Researcher: The target is the ribosomal processing cysteine protease Prp from Exiguobacterium: MIRVTVRRDETKSIRSVEVTGHANFAEPGSDLVCAGVSAIIFGAYNAVEVLAGQSLLVEMADKTEGGYFYVETYPDLSPEDMTRTQLLLEGMIVQLDTVAQSYGDYIQIEQ

The starting antibody Fv, with its heavy chain (HC) and light chain (LC) each numbered sequentially, is: VH: EVQLLESGGGLVQPGGSLRLSCAASGFTISNAVMSWVRQAPGKGLEWVSAINFIINKIYYADSVKGRFTISRDNSKNTLYLQMNSLRAEDTAVYYCAKQRRRTYYWGQGTLVTVSS VL: DIQMTQSPSSLSASVGDRVTITCRASQSISQSLNWYQQKPGKAPKLLIYAASSLESGVPSRFSGSGSGTDFTLTISSLQPEDFATYYCQQQGAFGRWTFGQGTKVEIK

In silico complex, binder last:
Amino acid sequence: MIRVTVRRDETKSIRSVEVTGHANFAEPGSDLVCAGVSAIIFGAYNAVEVLAGQSLLVEMADKTEGGYFYVETYPDLSPEDMTRTQLLLEGMIVQLDTVAQSYGDYIQIEQ
Amino acid sequence: EVQLLESGGGLVQPGGSLRLSCAASGFTISNAVMSWVRQAPGKGLEWVSAINFIINKIYYADSVKGRFTISRDNSKNTLYLQMNSLRAEDTAVYYCAKQRRRTYYWGQGTLVTVSS
Amino acid sequence: DIQMTQSPSSLSASVGDRVTITCRASQSISQSLNWYQQKPGKAPKLLIYAASSLESGVPSRFSGSGSGTDFTLTISSLQPEDFATYYCQQQGAFGRWTFGQGTKVEIK
Repeated sequence: MIRVTVRRDETKSIRSVEVTGHANFAEPGSDLVCAGVSAIIFGAYNAVEVLAGQSLLVEMADKTEGGYFYVETYPDLSPEDMTRTQLLLEGMIVQLDTVAQSYGDYIQIEQ
Repeated sequence: EVQLLESGGGLVQPGGSLRLSCAASGFTISNAVMSWVRQAPGKGLEWVSAINFIINKIYYADSVKGRFTISRDNSKNTLYLQMNSLRAEDTAVYYCAKQRRRTYYWGQGTLVTVSS
Repeated sequence: DIQMTQSPSSLSASVGDRVTITCRASQSISQSLNWYQQKPGKAPKLLIYAASSLESGVPSRFSGSGSGTDFTLTISSLQPEDFATYYCQQQGAFGRWTFGQGTKVEIK
């Protein structure tokens, strides 16, 4: 089970996104879910840097219980930089939710 | 448990070269943001270089740009710092560091002395 | 690079004193600031992260405050084991984390 945990502040802005775990390797479709989630999260991280000019705080590691990916935003960005950053991160959540709608047994999003 | 062990320090003459190694255990170095930080004797900490695995970007402090090269060997889980054209002001303890969220895990350091 | 300036460069204080160290960044770094303690011959030890968050196992007499460009480390009641040099470090820019020049705390 891949778990996506989204933390928001009082304005509903995304402060962090944590992705942990993995799909069960033996089940049909599990490899596709892991590949899709990886493409979405790494693509979004890079898009924030390229398109919003923001290098988000990032950590990724292999854990004994599966993969780990963490990104965190800086709260005092200019309104313009924050708007672009949030749009790209919301897009990432929409894409992850699209995968979760089709593969709910392999990925869940907690907000 | 994250462990970082630096090696390859020593005495070298100005204009010389050294390669520092940082052997990592407890994590996969190709999945980490890694840095080199140095401390000259009796002085403060100075960031030297970093590598971001996600975007394949490498960063250098202005004081070392063009002379130092950060790299890694994923098969050995080892980070390197190639130091060329060494100067007396490069004399320092060199630390390897792994980013964990907003902080570092630090190695023990290796001493580089640049003198005639 | 973001320049970090600490004040004072050194101070002397008695056990039980309240000690305050400041750090200024050359541009806004939000709350992306750490405080480290370093004793001679040792690697730096994290005390405070994200400007005000206390690292696990660090005594509650240590506290941090500030946002933007001006930050403060406070030791509410100085203890003999607090003799050390203290550094601020910015982590605003990915992989370009710079340090203040240090504040040496000497106990009278």

Modeller: All structures and binding outcomes here are computed predictions, not measurements.

Researcher: How does HC Arg100→Ala affect affinity?

Modeller: Predicted affinity increases. The starting design has no reliable pose, whereas this mutant settles with its CDR-H3 alanine just brushing target Glu59. So faint a contact explains little, though removing a long, charged side chain may relieve crowding. This becomes the template, the design that further swaps build on.

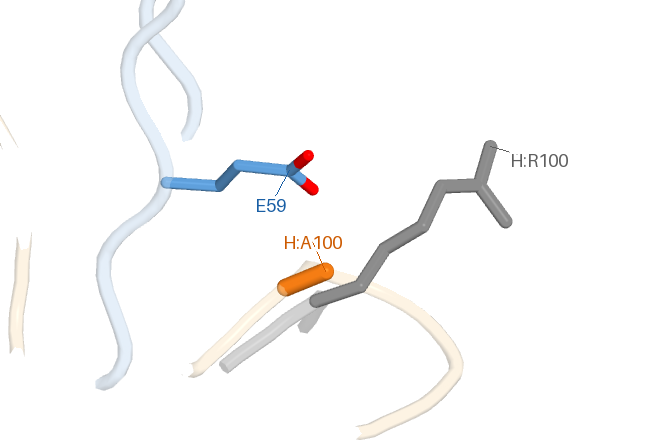
HC Arg100→Ala near target Glu59, with the old side chain gray, the new one orange and target residues blue. Here and below, any dashes link polar atoms that lie close in one sampled model; the text counts only contacts that most of the models share.

Researcher: Give a verdict on HC Ile55→Pro + LC Ser30→Val: tighter, looser or the same?

Modeller: Looser, by prediction. In the template, HC Ile55 in CDR-H2 rests against Tyr45 and Asn46 on a target helix, and LC Ser30 in CDR-L1 against target Pro75. The mutant has no dependable pose. Proline may distort its loop, but either swap could be responsible, and neither is kept.

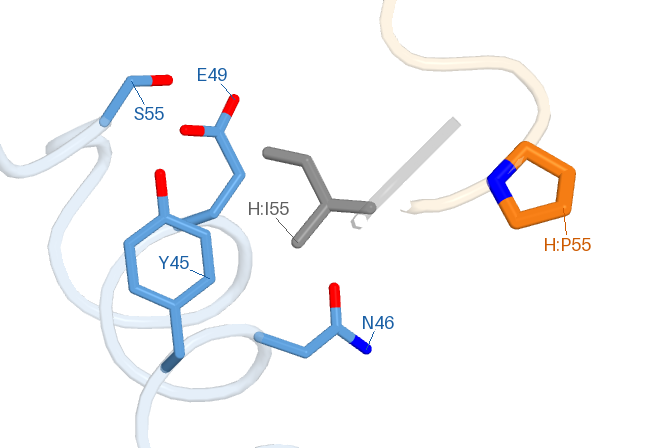
HC Ile55→Pro laid onto the template's pose, near target Tyr45 and Asn46.

Researcher: Tell me plainly whether HC Val33→Ile + LC Ser32→Thr helps or harms.

Modeller: It harms predicted binding. HC Val33 only grazes target Val58, and LC Ser32 has no consistent contact. Each swap adds just one carbon, yet the pose becomes uncertain, which these contacts don't explain.

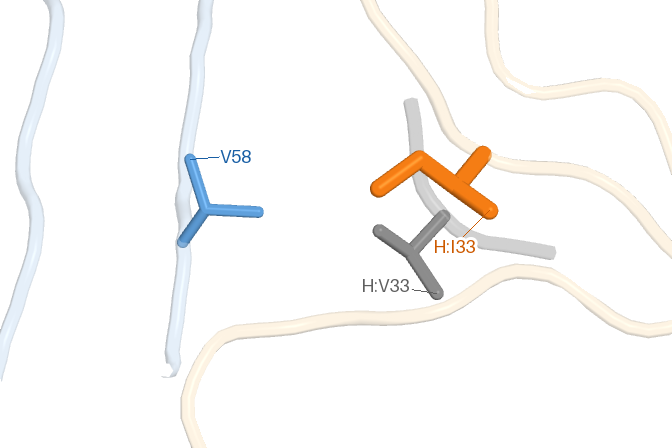
HC Val33→Ile beside target Val58.

Researcher: I wonder whether HC Lys57→His + HC Arg101→Thr makes a weaker binder.

Modeller: Yes, far weaker in the model, with no settled pose. HC Lys57 forms a salt bridge with target Glu49. HC Arg101 forms one with target Glu18, hydrogen-bonds to Tyr68, lies against Tyr70 and makes a backbone hydrogen bond to Glu59. The shorter, largely uncharged replacements probably cannot maintain those salt bridges.

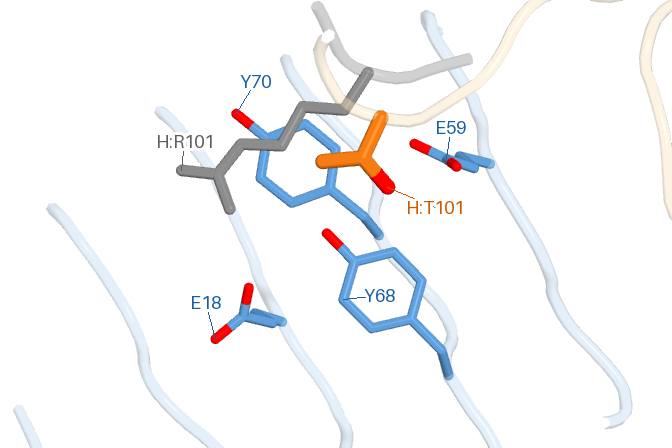
HC Arg101→Thr laid onto the template's pose, near target Glu18, Glu59, Tyr68 and Tyr70.

Researcher: Where does HC Asn31→Leu + HC Ile54→Val land relative to the template?

Modeller: Below it in predicted binding, without a clear placement. Both original residues touch Met60 on a target strand, and HC Ile54 also meets Val58. Valine may cover this hydrophobic patch less well, but its effect can't be separated from the leucine's.

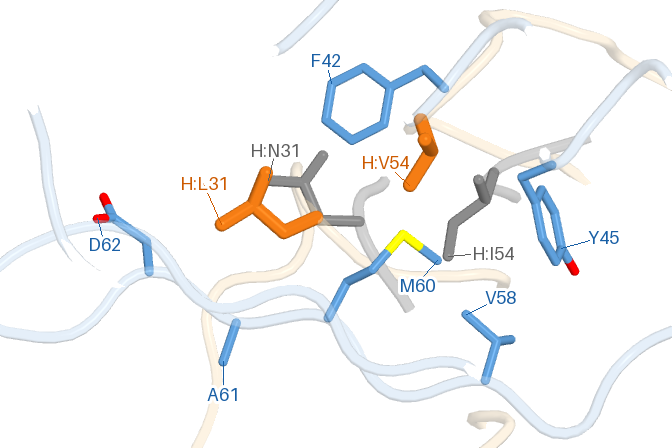
HC Asn31→Leu and HC Ile54→Val near target Val58 and Met60.

Researcher: Evaluate HC Asn31→Leu + HC Ala100→Tyr + LC Ala93→Ile.

Modeller: Computed affinity decreases, and the pose is unresolved. Besides changing the contact with target Met60, this enlarges two alanines that skim the target, HC Ala100 at Glu59 and LC Ala93 at Ser55 and Tyr74. Tyrosine might bring back crowding at HC 100, though no swap is isolated.

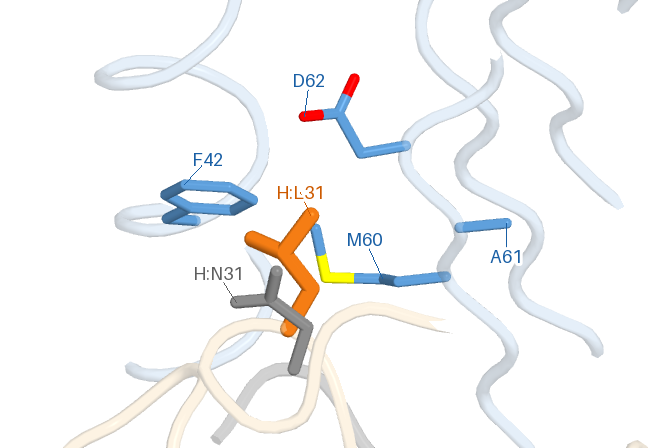
HC Asn31→Leu near target Met60, Ala61 and Asp62.

Researcher: Your verdict on HC Asn31→Ser + HC Tyr59→Trp + LC Ala93→Leu?

Modeller: Looser, the model says, with no firm pose. HC Tyr59 lightly touches target Glu49 and Ser55, and both it and LC Ala93 gain bulk. HC Asn31, against target Met60, has now been replaced by smaller and greasier residues without benefit, but always alongside other swaps.

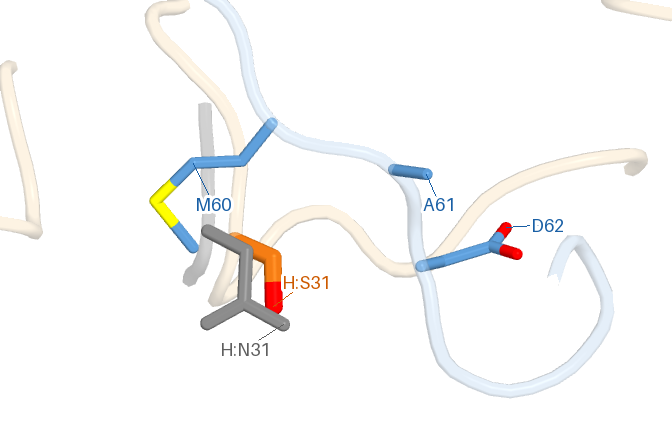
HC Asn31→Ser near target Met60, Ala61 and Asp62.

Researcher: Does LC Ser30→Gly help or harm?

Modeller: It is predicted to harm. Glycine removes the side chain lying against target Pro75 and makes CDR-L1 more flexible. Either effect could account for the pose becoming unreliable.

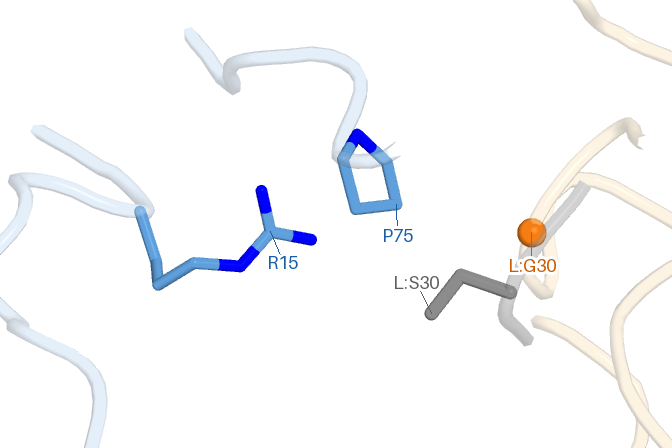
LC Ser30→Gly laid onto the template's pose, near target Arg15 and Pro75.

Researcher: Might HC Phe27→Tyr weaken binding?

Modeller: Yes, it is modelled as weaker and loses its defined pose. HC Phe27 makes only glancing contact with target Asp62, which offers little explanation. This residue often supports CDR-H1 from within, where an added hydroxyl might fit poorly.

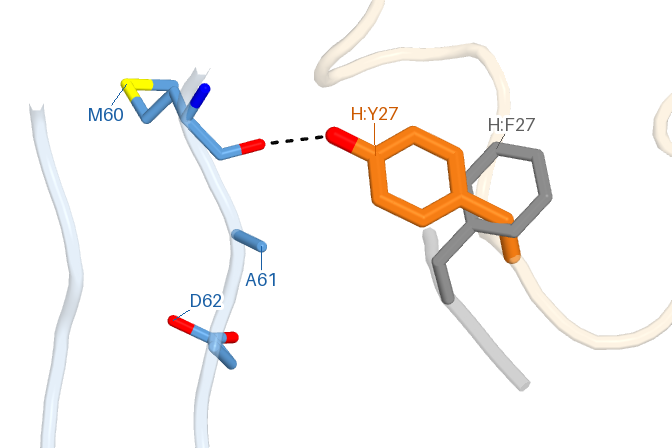
HC Phe27→Tyr near target Met60, Ala61 and Asp62.

Researcher: Where does LC Ser30→Arg land?

Modeller: Far below the template in predicted binding, with no trustworthy pose. A long cation replaces the serine beside target Pro75. Since glycine also does worse, the spot seems to suit a small side chain in this template, with arginine perhaps too bulky.

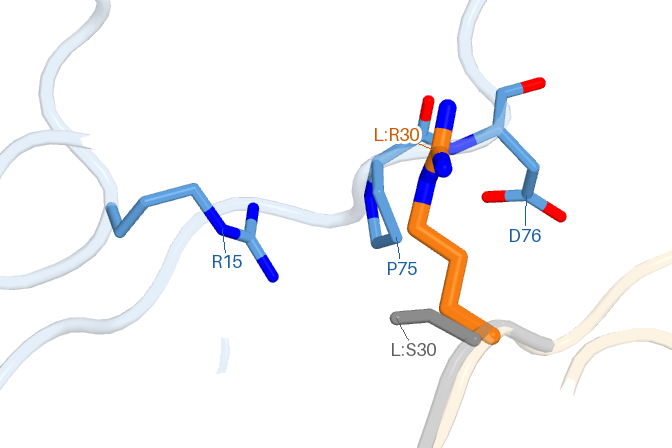
LC Ser30→Arg laid onto the template's pose, near target Arg15, Pro75 and Asp76.

Researcher: What does LC Gly95→Leu do to affinity?

Modeller: Expected affinity decreases, and the placement becomes uncertain. LC Gly95 has no lasting target contact to lose. Glycine permits backbone angles that leucine disfavors, so the cost may lie in the shape of CDR-L3.

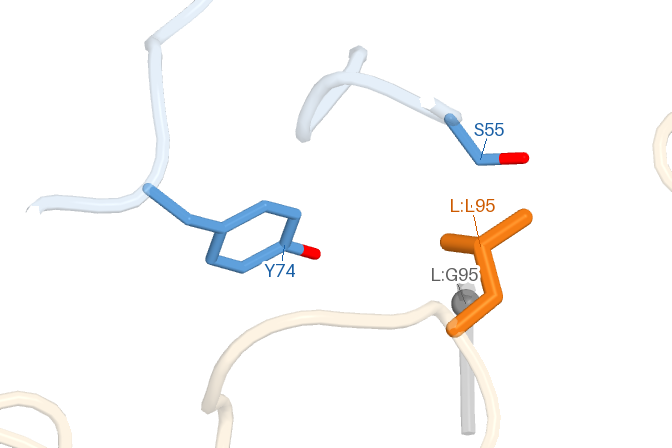
LC Gly95→Leu near target Ser55 and Tyr74.

Researcher: Tighter or looser with HC Phe27→Arg + HC Arg101→Trp + LC Ser28→Arg?

Modeller: Much looser by prediction, with no stable pose. HC Phe27 and LC Ser28 merely brush target Asp62 and Asp76, and putting arginines near those acids doesn't rescue the mutant. Tryptophan cannot reproduce HC Arg101's salt bridge to target Glu18, a plausible cause, though not an isolated one.

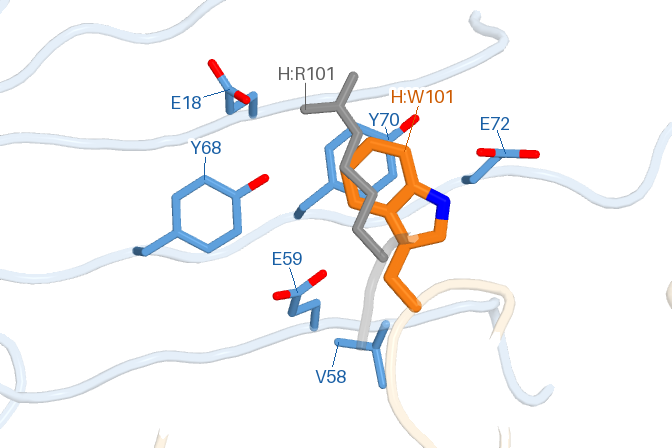
HC Arg101→Trp near target Glu18, Glu59, Tyr68 and Tyr70.

Researcher: Plainly, does HC Arg101→Glu + LC Gly95→Phe help?

Modeller: It greatly harms predicted binding and leaves the pose undetermined. Glutamate would face target Glu18 and Glu59, likely turning attraction into repulsion. Phenylalanine also replaces the CDR-L3 glycine where leucine alone is unfavorable, so both may contribute.

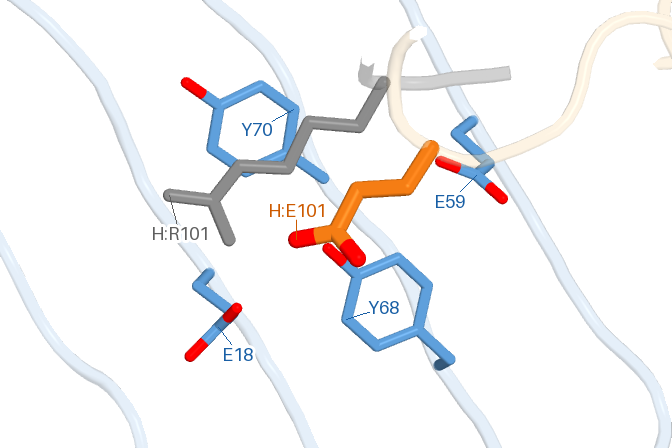
HC Arg101→Glu laid onto the template's pose, near target Glu18, Glu59, Tyr68 and Tyr70.

Researcher: Would LC Gln27→Leu + LC Ser28→Arg + LC Phe94→Trp give a weaker binder?

Modeller: Yes, a much weaker one in the model, lacking a clear pose. LC Gln27 makes no regular contact, while LC Ser28 and LC Phe94 only graze target Asp76 and Ser55, respectively. Those sparse contacts don't account for so large a drop.

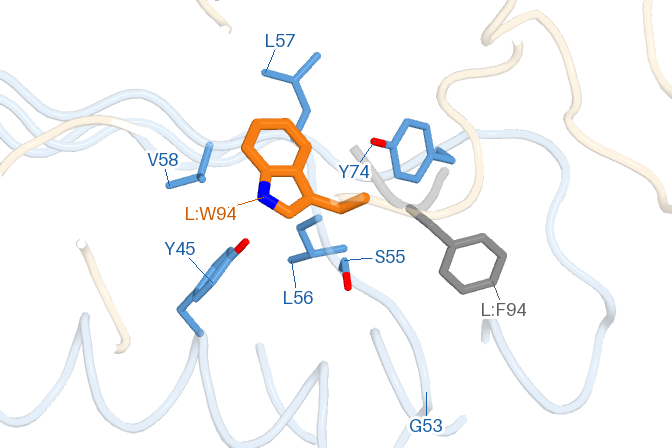
LC Phe94→Trp near target Ser55, Leu57 and Val58.

Researcher: Where does HC Tyr59→Ser + LC Ser32→Tyr stand against the template?

Modeller: Far below it in computed binding, again without a reliable pose. One ring disappears beside target Glu49 and Ser55, and another appears at a CDR-L1 position with no persistent contact. Lost support or new crowding is possible, but the contacts don't settle it.

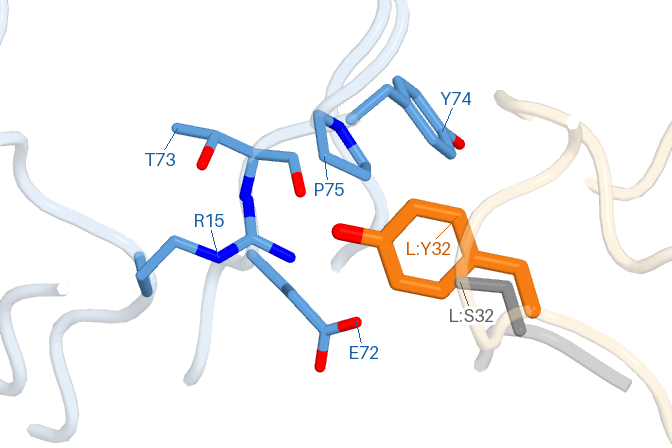
LC Ser32→Tyr laid onto the template's pose, near target Tyr74 and Pro75.

Researcher: Assess the effect of HC Ile55→Phe + LC Phe94→Tyr.

Modeller: Predicted affinity increases. HC 55 shifts from target Tyr45 and Asn46 to Phe42, Gly43 and Asn46, where the glycine plausibly leaves room for a flat ring. LC 94 goes from grazing target Ser55 to pairing backbones with it, and also lies against Leu57 and Val58 and hydrogen-bonds to the Val58 backbone.

Nearby, HC Phe53 gains contact with target Phe42, Val58 and Met60. HC Asn52 loses its hydrogen bond to target Tyr45, while HC Ile54 and HC Lys57 stop packing against Met60 and Glu49, respectively. The swaps can't be credited separately, and both enter the template.

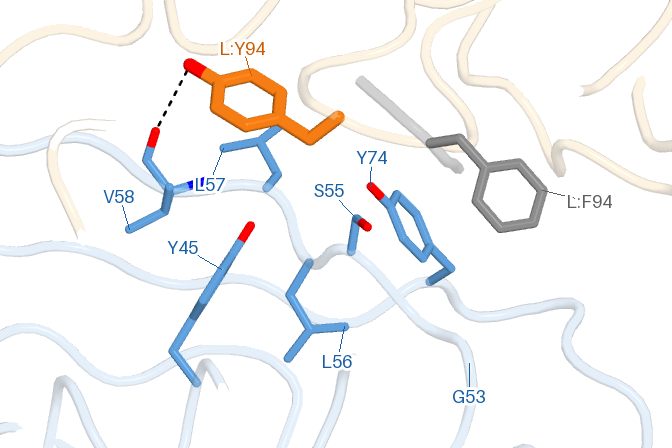
LC Phe94→Tyr near target Ser55, Leu57 and Val58.

Researcher: What's the verdict on HC Ile54→Trp + HC Lys57→Asn?

Modeller: Far looser, as modelled, and no pose holds. HC Ile54 now nestles against target Phe42, Tyr45 and Val58, where tryptophan may be too large. HC Lys57 hydrogen-bonds to target Asn46 and pairs with Glu49, and neutral asparagine cannot form that salt bridge.

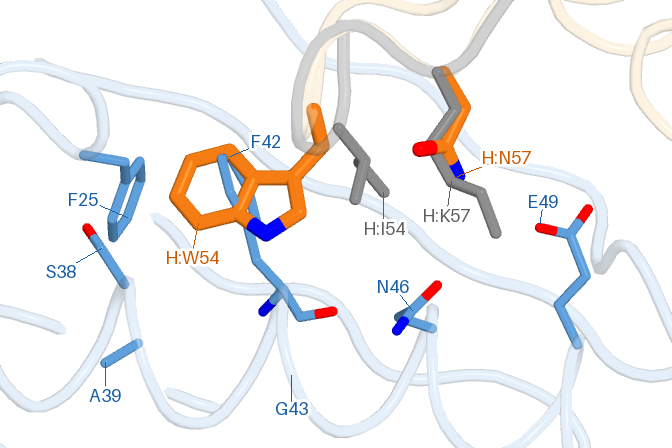
HC Ile54→Trp and HC Lys57→Asn laid onto the template's pose, near target Phe42, Asn46 and Glu49.

Researcher: Does LC Ile29→Arg + LC Leu33→Arg + LC Ala93→Val help or harm?

Modeller: It helps predicted binding greatly, and all three are kept. Neither LC Ile29 nor LC Leu33 has a steady target contact in the template. LC Arg29 forms a salt bridge with target Asp81 and hydrogen-bonds to the Ala52 backbone, while LC Arg33 makes a backbone hydrogen bond to target Asp76. LC Val93 brushes target Gly53 instead of Ser55 and Tyr74.

HC Asn52 regains its bond to target Tyr45, HC Ile54 reaches Phe69, and HC Gln99 meets Leu57 as HC Arg101 leaves it. New polar anchoring through CDR-L1 is a plausible explanation, though no swap is tested alone.

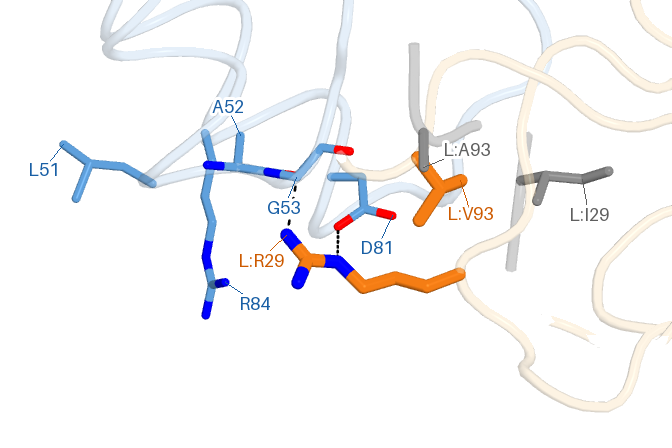
LC Ile29→Arg and LC Ala93→Val near target Ala52, Gly53 and Asp81, with the old binder laid onto the new pose.

Researcher: Which design is best overall?

Modeller: That last mutant, with a confident pose and far better predicted binding than the start. It carries HC Ile55→Phe + HC Arg100→Ala + LC Ile29→Arg + LC Leu33→Arg + LC Ala93→Val + LC Phe94→Tyr: VH: EVQLLESGGGLVQPGGSLRLSCAASGFTISNAVMSWVRQAPGKGLEWVSAINFIFNKIYYADSVKGRFTISRDNSKNTLYLQMNSLRAEDTAVYYCAKQARRTYYWGQGTLVTVSS VL: DIQMTQSPSSLSASVGDRVTITCRASQSRSQSRNWYQQKPGKAPKLLIYAASSLESGVPSRFSGSGSGTDFTLTISSLQPEDFATYYCQQQGVYGRWTFGQGTKVEIK

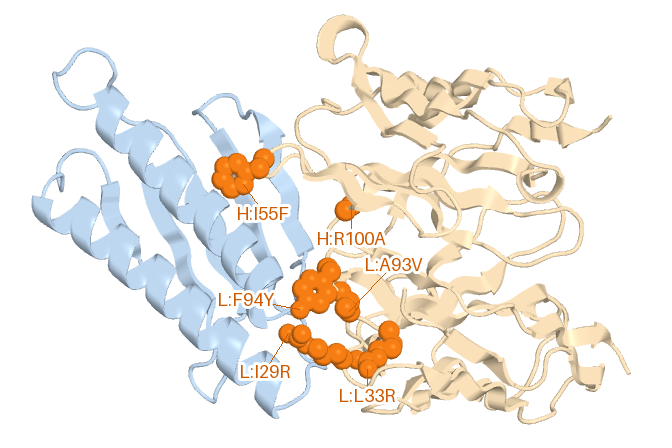
The final complex, with the target pale blue, the binder pale orange and side chains that differ from the start as orange spheres.

Researcher: What does this target want from a binder?

Modeller: The predictions favor a hydrophobic CDR-H2, with HC Phe53, Ile54 and Phe55 clustered on target Phe42 and together covering Tyr45, Val58, Met60 and Phe69. They also favor long cations placed to meet target acids: HC Lys57 at Glu49, HC Arg101 at Glu18 and Glu59, and LC Arg29 at Asp81.

Hydrogen bonds complete the modelled interface. HC Asn52 and Tyr59 reach target Tyr45 and Glu49, and LC Gln31 reaches target Gln54. The backbones of LC Gly92 and Gly95 meet target Ser55, that of LC Tyr94 meets Gly53, and those of LC Ser32 and Arg33 meet Asp76.

The predictions favor keeping HC 100 small and retaining HC Phe27, LC Ser30 and LC Gly95. They argue against removing the charges at HC 57 and 101, resizing HC Ile54, or adding arginine just because an acid is nearby, although that evidence comes largely from combined swaps.